Substitutions in an antibody Fv against a Streptomyces flavin reductase

The target was a flavin reductase family protein from Streptomyces, possibly one domain of it.

Target sequence: MNTLISETVSTPAEVFAEAMSSLVSGVAAVTARTASGDPCGLLVSSICSYSAAPPSVLVAVDRSARSYDALLRAPEFGVHLLGADQQELARVFASRSDDKFGGRRWEWDGAVPRLAGSLVYLRCATSRIVEHGDHAVLIGEVASCGTAPGEPLVYFRRALDWRLDVG

Starting heavy (HC) and light (LC) variable domains, each numbered sequentially: VH: QVQLKESGPGLVAPSQSLSITCTVSGFSLTDYDVHWVRQPPGKGLEWLGVIYGEGSKDYNSALMSRVSISKDNSKSQVFLKMKSLQTDDTAMYYCAREIYDFGYHGYGMDYWGQGTSVTVSS VL: QAVVTQESALTTSPGETVTLTCRSSTGAVTIINGANWVQEKPDHLFTGLIGGTLFRIPGVPARFSGSLIGDKAALTITGAQTEDEAIYFCALLYNDEWVFGGGTKLTVL

Modelled complex:
Amino acid sequence: MNTLISETVSTPAEVFAEAMSSLVSGVAAVTARTASGDPCGLLVSSICSYSAAPPSVLVAVDRSARSYDALLRAPEFGVHLLGADQQELARVFASRSDDKFGGRRWEWDGAVPRLAGSLVYLRCATSRIVEHGDHAVLIGEVASCGTAPGEPLVYFRRALDWRLDVG
Amino acid sequence: QVQLKESGPGLVAPSQSLSITCTVSGFSLTDYDVHWVRQPPGKGLEWLGVIYGEGSKDYNSALMSRVSISKDNSKSQVFLKMKSLQTDDTAMYYCAREIYDFGYHGYGMDYWGQGTSVTVSS
Amino acid sequence: QAVVTQESALTTSPGETVTLTCRSSTGAVTIINGANWVQEKPDHLFTGLIGGTLFRIPGVPARFSGSLIGDKAALTITGAQTEDEAIYFCALLYNDEWVFGGGTKLTVL
């Protein structure tokens, strides 16, 4: 009789997601205008400074997101690096909510919805789209940026409630 | 600890309206989405709708003319209202919380209430 | 109108691996459908197991895993236990509406 207990084996996707949860990152809201003229957006942790000449960023956007098609079709998008006190905004932008802009301050910056209160706002013109797997990468050339003081919203180990401590 | 608890009328006459309250604890309704699901006797689950943390809603399109979801964030309560009840609206009614996982970019209904039984009978 | 189909019943034994499937009438199940798996135990006790097709909900035992297998979403129980005897529902997202399958009754003998 075999008394050994079989070990549970995690799938490749589970191993990958667990490993990548240890990649500390900032959190960004990505915004655009839909074909019908409404604001839309989603939350990412996949924001990366890409190029300095010309100033460029990339973001990876989830194909399952309600805003995916609008983000790929719009000629421009906004990137908002979120502050530590914007957890509620982050949760709404991560959700499948039908109205992510009601009840908060925002304005049109030309064709781009600009959210108030972020540490950094980038207005981007879409330069390249690369579709692969369950995401598409948008590369955006930065037309303008704004900054504000504050501490960042931090993603680490599947949580958003971290606070930086400079000791 | 996260908890959801449904409270409803138990017995409702046909053609009348139903109100069920889901009282939550251990989390804020501004931070999480709450779903309503029902299970008729001896049958599977039917999704009724969701209210998002910011207050917008999505409904089962087959039922949307009769179903309304609302909430009171300060009381930690979510409300299901359903009008023009028929006997086939007899079911267990549940509320469930939804979470988002950033690593998988996916949603899960993690915590469910115990359910409340509603019987529609004359 | 989308229909979600599951096996009506499956039987397994303690220690065995069993896979439950979730099929969509509209075509192949993909990550866009965000498959959810929910366990119902006696007295209408519901617990979420898997979200977003792959994401094991915190606190769920590691023997439960979600995947895509061919055109279907799948729930795999690796090393089934007697307490896993339950009804398992999947739900798929279509145009912001959730549709549940009929449920699979899993018997562990």

All structures and binding changes described here were predicted by computation rather than observed in experiments.

1. The first mutant combined HC Y52S and E54Y with LC R56T and D96N. HC Y52 had rested against target R96 and S97, and HC E54 had hydrogen-bonded to S97. LC R56 had formed a salt bridge with target E14, and LC D96 with target R66 and R96. The predicted effect was strongly negative. The mutant could not be placed reliably on the target, perhaps because charge pairs and an aromatic contact were removed together.

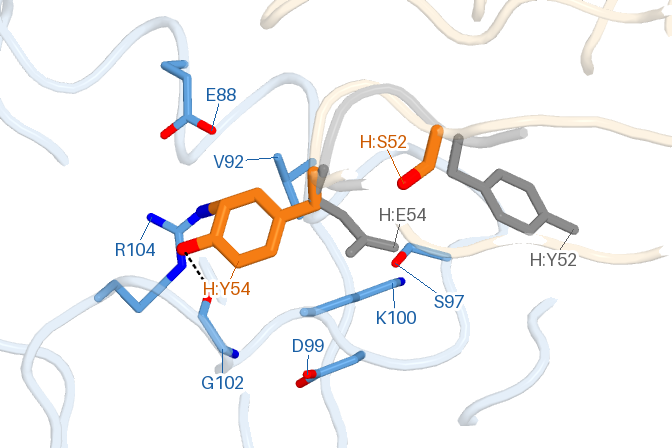
HC E54Y and Y52S are shown near target V92, S97 and D99, with old side chains gray, new ones orange and target residues blue. Only one of the repeated predictions is pictured each time, with dashes for its possible hydrogen bonds; only those that persist from model to model count as bonds in the text.

2. Next, HC D31W and D33T were made in the starting design. D31 had paired with R91 on a target helix, while D33 had no stable contact. Predicted affinity decreased sharply. W31 lay against target Q87, E88 and R91 without the salt bridge, and T33 grazed target S95. Tryptophan's bulk or the loss of an acid at HC 33 may have been responsible.

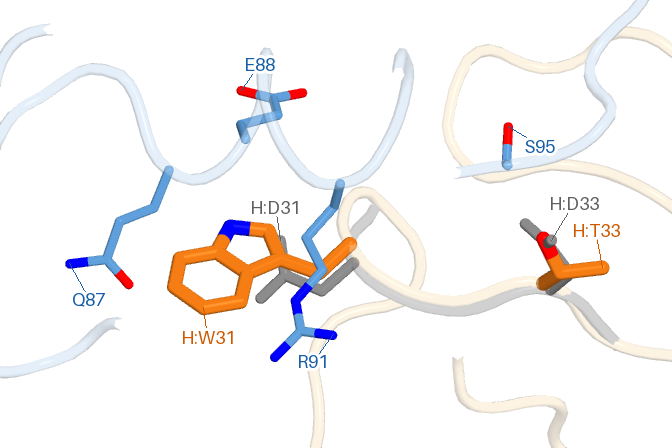
HC D31W and D33T are shown with target Q87, E88, R91 and S95.

3. HC G53L and G103R replaced two glycines. G53 had made no lasting contact, and G103 had offered a backbone hydrogen bond to target Y155. The pair was predicted to strengthen binding and became the working design. L53 settled against target R91 and V92, while R103 hydrogen-bonded to target S25, S45 and the backbone of M20 and L23. Either or both may have helped by filling space that glycine left empty.

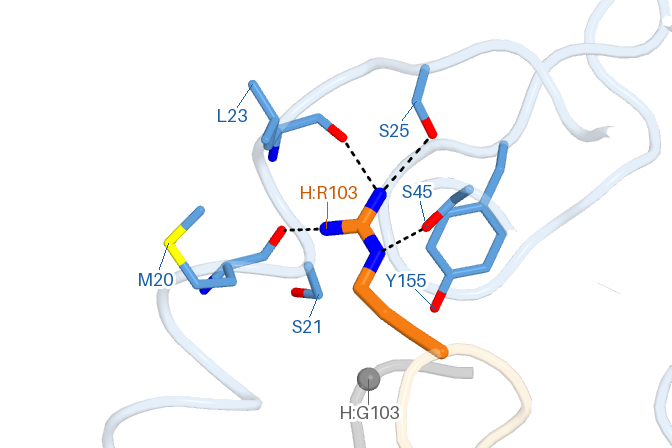
HC G103R is shown among target M20, L23, S25, S45 and Y155.

4. This mutant carried HC Y100Q and F102Q with LC L54Y and L93Q. HC Y100 had touched target S95, and HC F102 had nestled among target V27, L43, V44, S45, A94 and Y155. LC L54 and L93 had met target A13 and R96, respectively. By the model, the mutant was far less likely to bind, and no dependable complex emerged. Putting polar glutamine into the largely hydrophobic site of HC F102 was a plausible cause, though it was not tested alone.

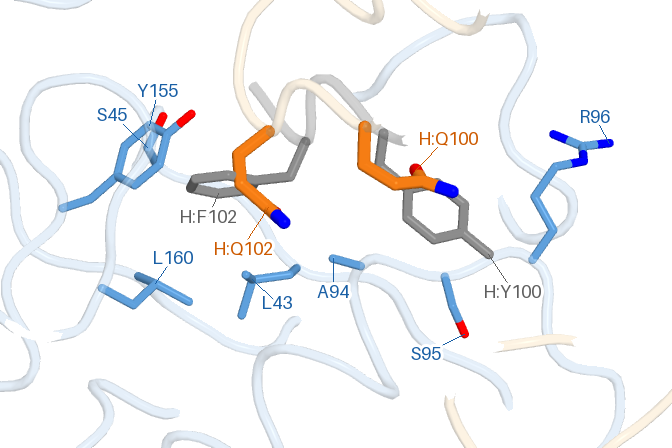
HC F102Q and Y100Q are shown with target L43, S45, A94, S95 and Y155.

5. HC S56R was paired with LC I32N. HC S56 had hydrogen-bonded to the backbone of target D98, and LC I32 had brushed target R63 and S64. The substitutions were expected to hurt considerably. HC R56 formed a salt bridge with target D98 and LC N32 met target S64, but HC Y52 and E54 lost contacts with target D98 and D99. The long arginine may have unsettled its neighbors on this target loop.

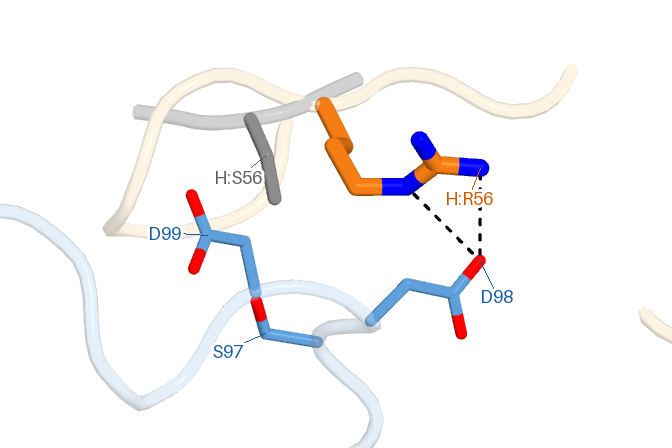
HC S56R is shown beside target S97, D98 and D99.

6. HC D31L and D33E came with LC L93F. The original residues had, respectively, paired with target R91, grazed S95 and leaned on R96. Predicted affinity was about unchanged, so the working design stayed. HC L31 traded the salt bridge for packing against target Q87, E88 and R91, while the other two kept similar contacts. That salt bridge therefore seemed dispensable, at least in this combination.

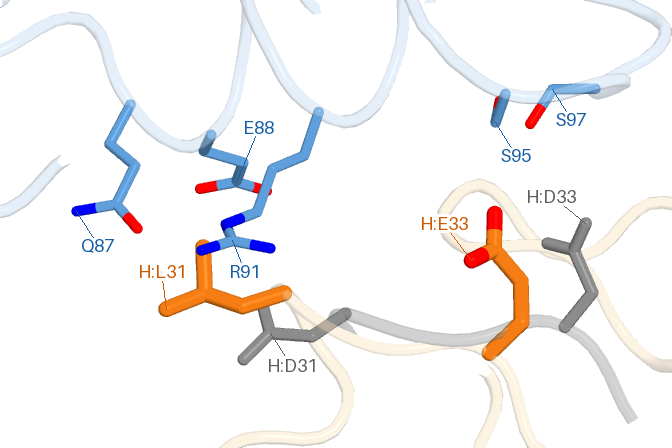
HC D31L and D33E are shown with target Q87, E88, R91 and S95.

7. HC D33L, L53Y and D58N were combined with LC L93F. HC D33 had skimmed target S95, HC L53 had covered target R91 and V92, and HC D58 had paired with target R66. LC L93 had touched target R96. The model predicted much weaker binding. HC Y53 reached target S95 as well, HC L33 made no steady contact, and HC N58 lost the salt bridge. Since LC L93F had just been tolerated, suspicion fell on the removed acids or the larger residue at HC 53.

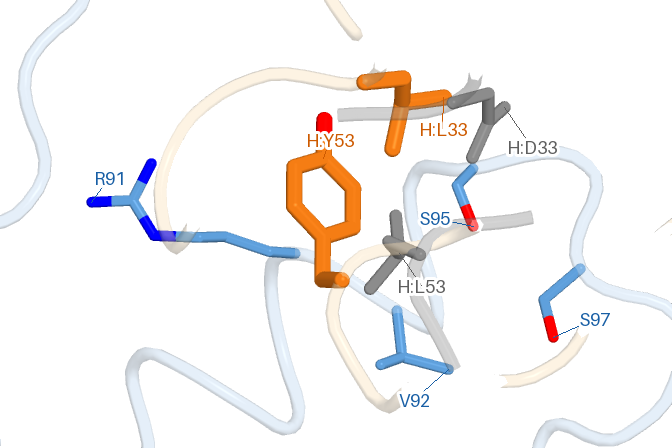
HC L53Y and D33L are shown near target R91, V92, S95 and S97.

8. All the substitutions here were in HC: D31E, L53S, E54N and R103L. D31 and L53 had contacted target R91, E54 had hydrogen-bonded to target S97 and D99, and R103 had bonded to target S25, S45 and nearby backbone. The predicted effect was neutral, and none was kept. E31 lacked the salt bridge, S53 only grazed target V92, and N54 retained the bond to target D99. L103 lay against target A17, M20, S21, Y155 and R158, suggesting that nonpolar packing could stand in for arginine's hydrogen bonds.

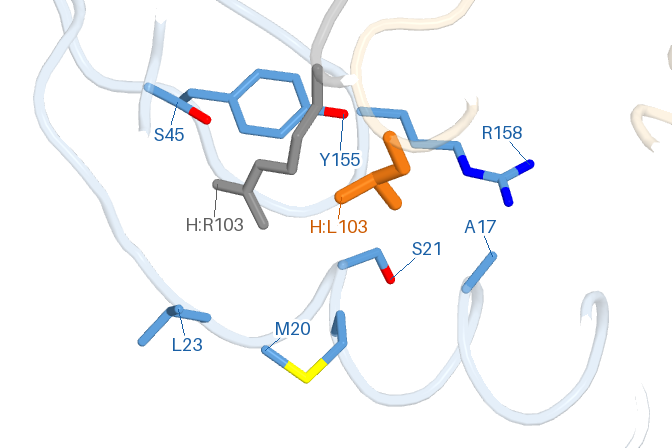
HC R103L is shown among target A17, M20, S21, Y155 and R158.

9. HC Y52I and S56D were joined by LC D96N. HC Y52 had spanned target R96 to D98 and hydrogen-bonded to R66, and HC S56 had bonded to target D98. LC D96 had paired with target R66 and R96. Predicted affinity fell steeply. HC I52 touched only target R96, HC D56 bonded to target S97, and LC N96 kept just a hydrogen bond to target R66. The lost ring, the lost charge pairs or a new acid near target D98 could each have contributed.

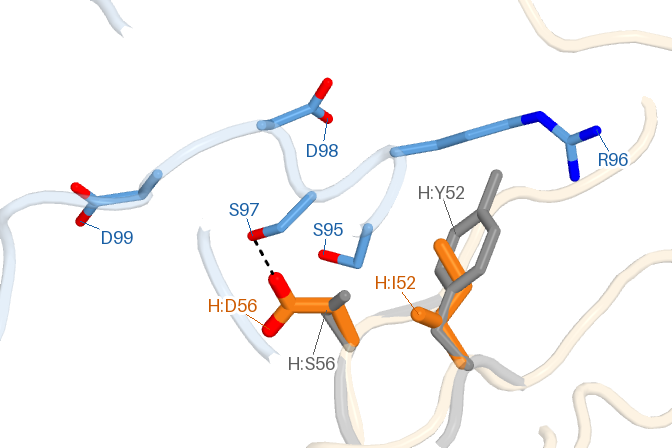
HC Y52I and S56D are shown near target R96, S97 and D98, with the old binder laid onto the new pose.

10. HC R103Q was tested alone. The arginine had hydrogen-bonded to target M20, L23, S25 and S45 and rested on Y155. The mutant was about as likely to bind, by the model, and was not adopted. Q103 bonded to and lay against target S45 and Y155, so positive charge appeared unnecessary here.

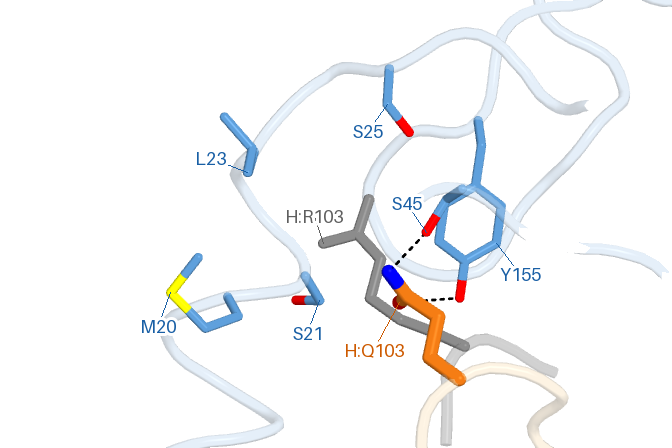
HC R103Q is shown with target M20, L23, S25, S45 and Y155.

11. Three conservative substitutions followed: HC D31E, HC D101E and LC I32V. HC D31 had paired with target R91, HC D101 had just reached target R158, and LC I32 had brushed target R63 and S64. Predicted affinity increased, and all three entered the working design. HC E31 preserved the salt bridge, HC E101 hydrogen-bonded to target Y155, and LC V32 sat against target R63. Small adjustments in reach may have improved the fit, although their separate shares were unknown.

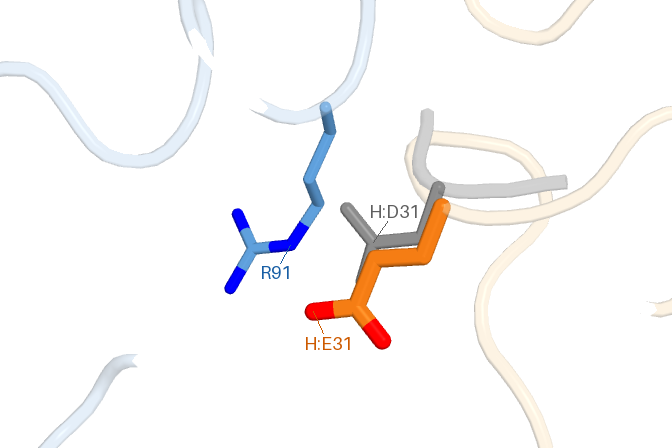
HC D31E is shown beside target R91.

12. HC D33Q and K57E accompanied LC F55Y and L93F. HC D33 had grazed target S95, and HC K57 had no stable partner. LC F55 had lain on target A13 and A17, and LC L93 on target R96. The combination was expected to hurt. LC Y55 lost target A17, HC E57 stayed out of contact, and HC Q33 and LC F93 changed little. LC D96 also lost its salt bridge to target R96, which may have added to the cost.

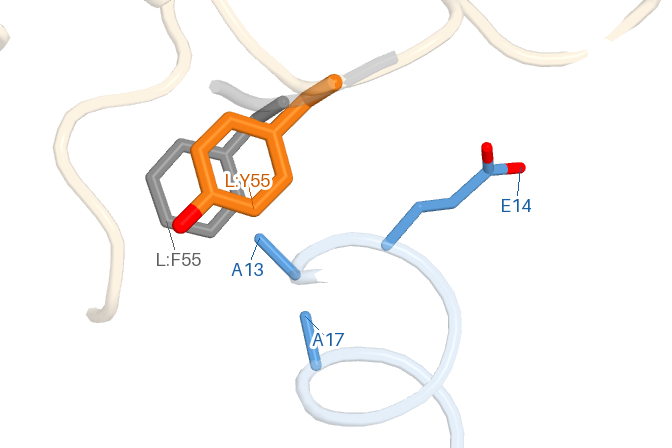
LC F55Y is shown against target A13, E14 and A17.

13. LC G34L changed a single glycine that had no steady contact with the target. The predicted effect was positive, and the working design took it up. L34 rested against target S64, and neighboring LC V32 gained contact with the same serine. Leucine probably filled a gap beside this target loop, and here the credit belonged to one substitution.

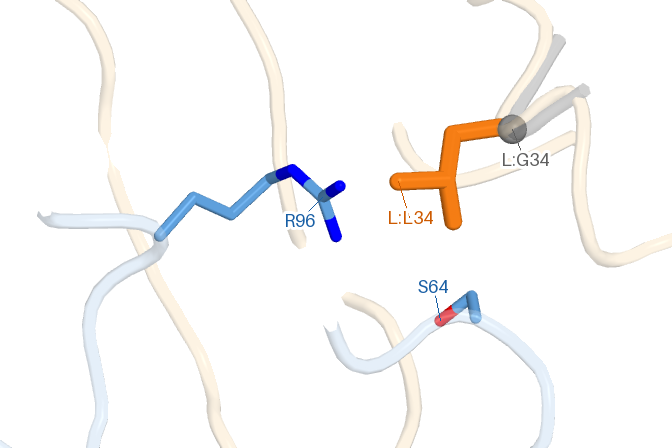
LC G34L is shown with target S64 and R96.

14. HC R103E reversed the charge of a residue that now hydrogen-bonded to target S45 and lay against S45 and Y155. Predicted binding hardly changed, and arginine was retained. E103 made the same contacts, suggesting that side-chain reach mattered more than charge.

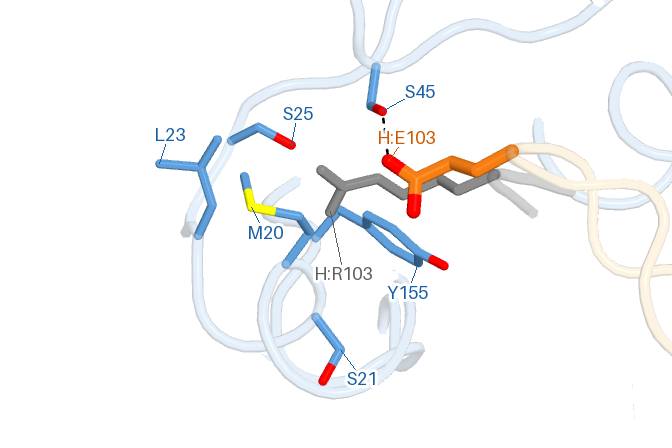
HC R103E is shown with target S25, S45 and Y155.

15. LC I31G removed a side chain that had leaned on target D134. The model expected it neither to help nor to hurt, and isoleucine stayed. G31 only skimmed target S64. The lost contact, between a nonpolar side chain and an acid, had probably contributed little.

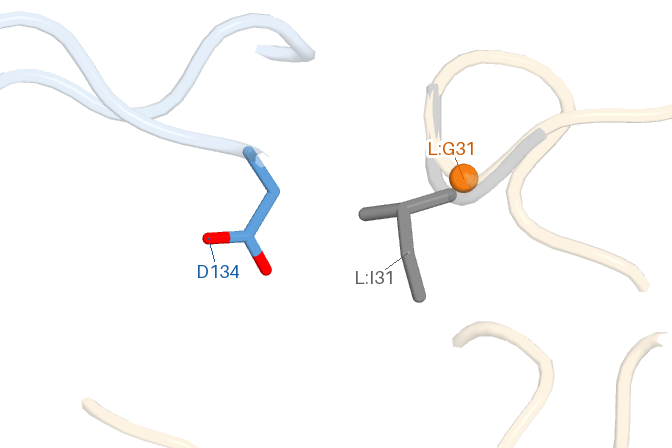
LC I31G is shown near target D134.

16. HC E54N, H105S and G106I were made with LC I57L. HC E54 had hydrogen-bonded to target S97 and the D99 backbone, and HC H105 had bonded to target D62 and touched D134. The other two had no lasting contacts. This mutant was predicted to strengthen binding and became the working design. HC N54 kept both bonds, HC S105 bonded to target D62 and S64, and HC I106 and LC L57 remained out of contact. The added serine bond or the removal of an acid near target D98 and D99 may have helped, but neither was isolated.

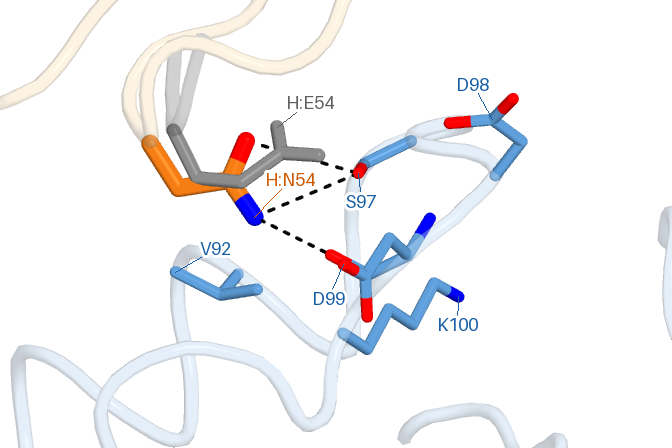
HC E54N is shown with target V92, S97, D98 and D99.

That mutant was the best overall, with much higher predicted affinity than the start and a confidently modelled interface. It carried HC D31E, G53L, E54N, D101E, G103R, H105S and G106I, and LC I32V, G34L and I57L.

Final sequences: VH: QVQLKESGPGLVAPSQSLSITCTVSGFSLTEYDVHWVRQPPGKGLEWLGVIYLNGSKDYNSALMSRVSISKDNSKSQVFLKMKSLQTDDTAMYYCAREIYEFRYSIYGMDYWGQGTSVTVSS VL: QAVVTQESALTTSPGETVTLTCRSSTGAVTIVNLANWVQEKPDHLFTGLIGGTLFRLPGVPARFSGSLIGDKAALTITGAQTEDEAIYFCALLYNDEWVFGGGTKLTVL

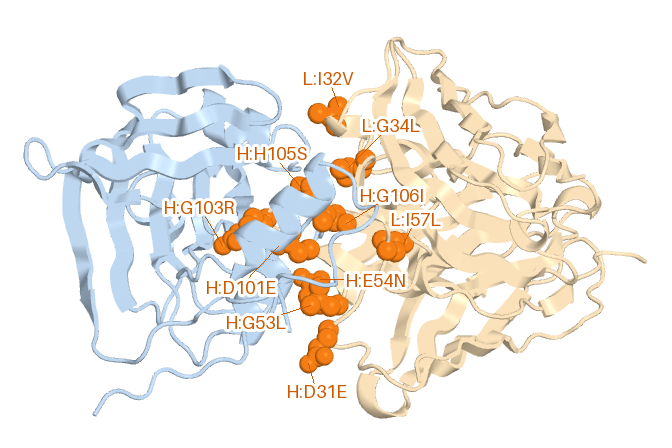
The final complex is shown with the target pale blue, the binder pale orange and side chains that differ from the start as orange spheres.

The predictions favored aromatic residues at HC 102, against target L43, V44 and Y155, and at HC 52 and 100, along target A94 to S97. They also favored keeping acids at HC 58 and LC 96 facing target R66 and R96, and arginine at LC 56 opposite target E14. This evidence came from combined substitutions, so individual contributions remained uncertain.

The clearest single gain was leucine at LC 34, beside target S64. The best design also placed leucine at HC 53 against target V92, glutamate at HC 101 by target Y155, and small hydrogen-bonding residues at HC 54, 56 and 105. HC 103 accepted long side chains of either charge or none, and LC 31 needed no side chain. The predictions argued for caution with polar replacements for HC F102, charged residues at HC 56, tryptophan at HC 31, and removal of the acid at HC 33 or those facing target R66.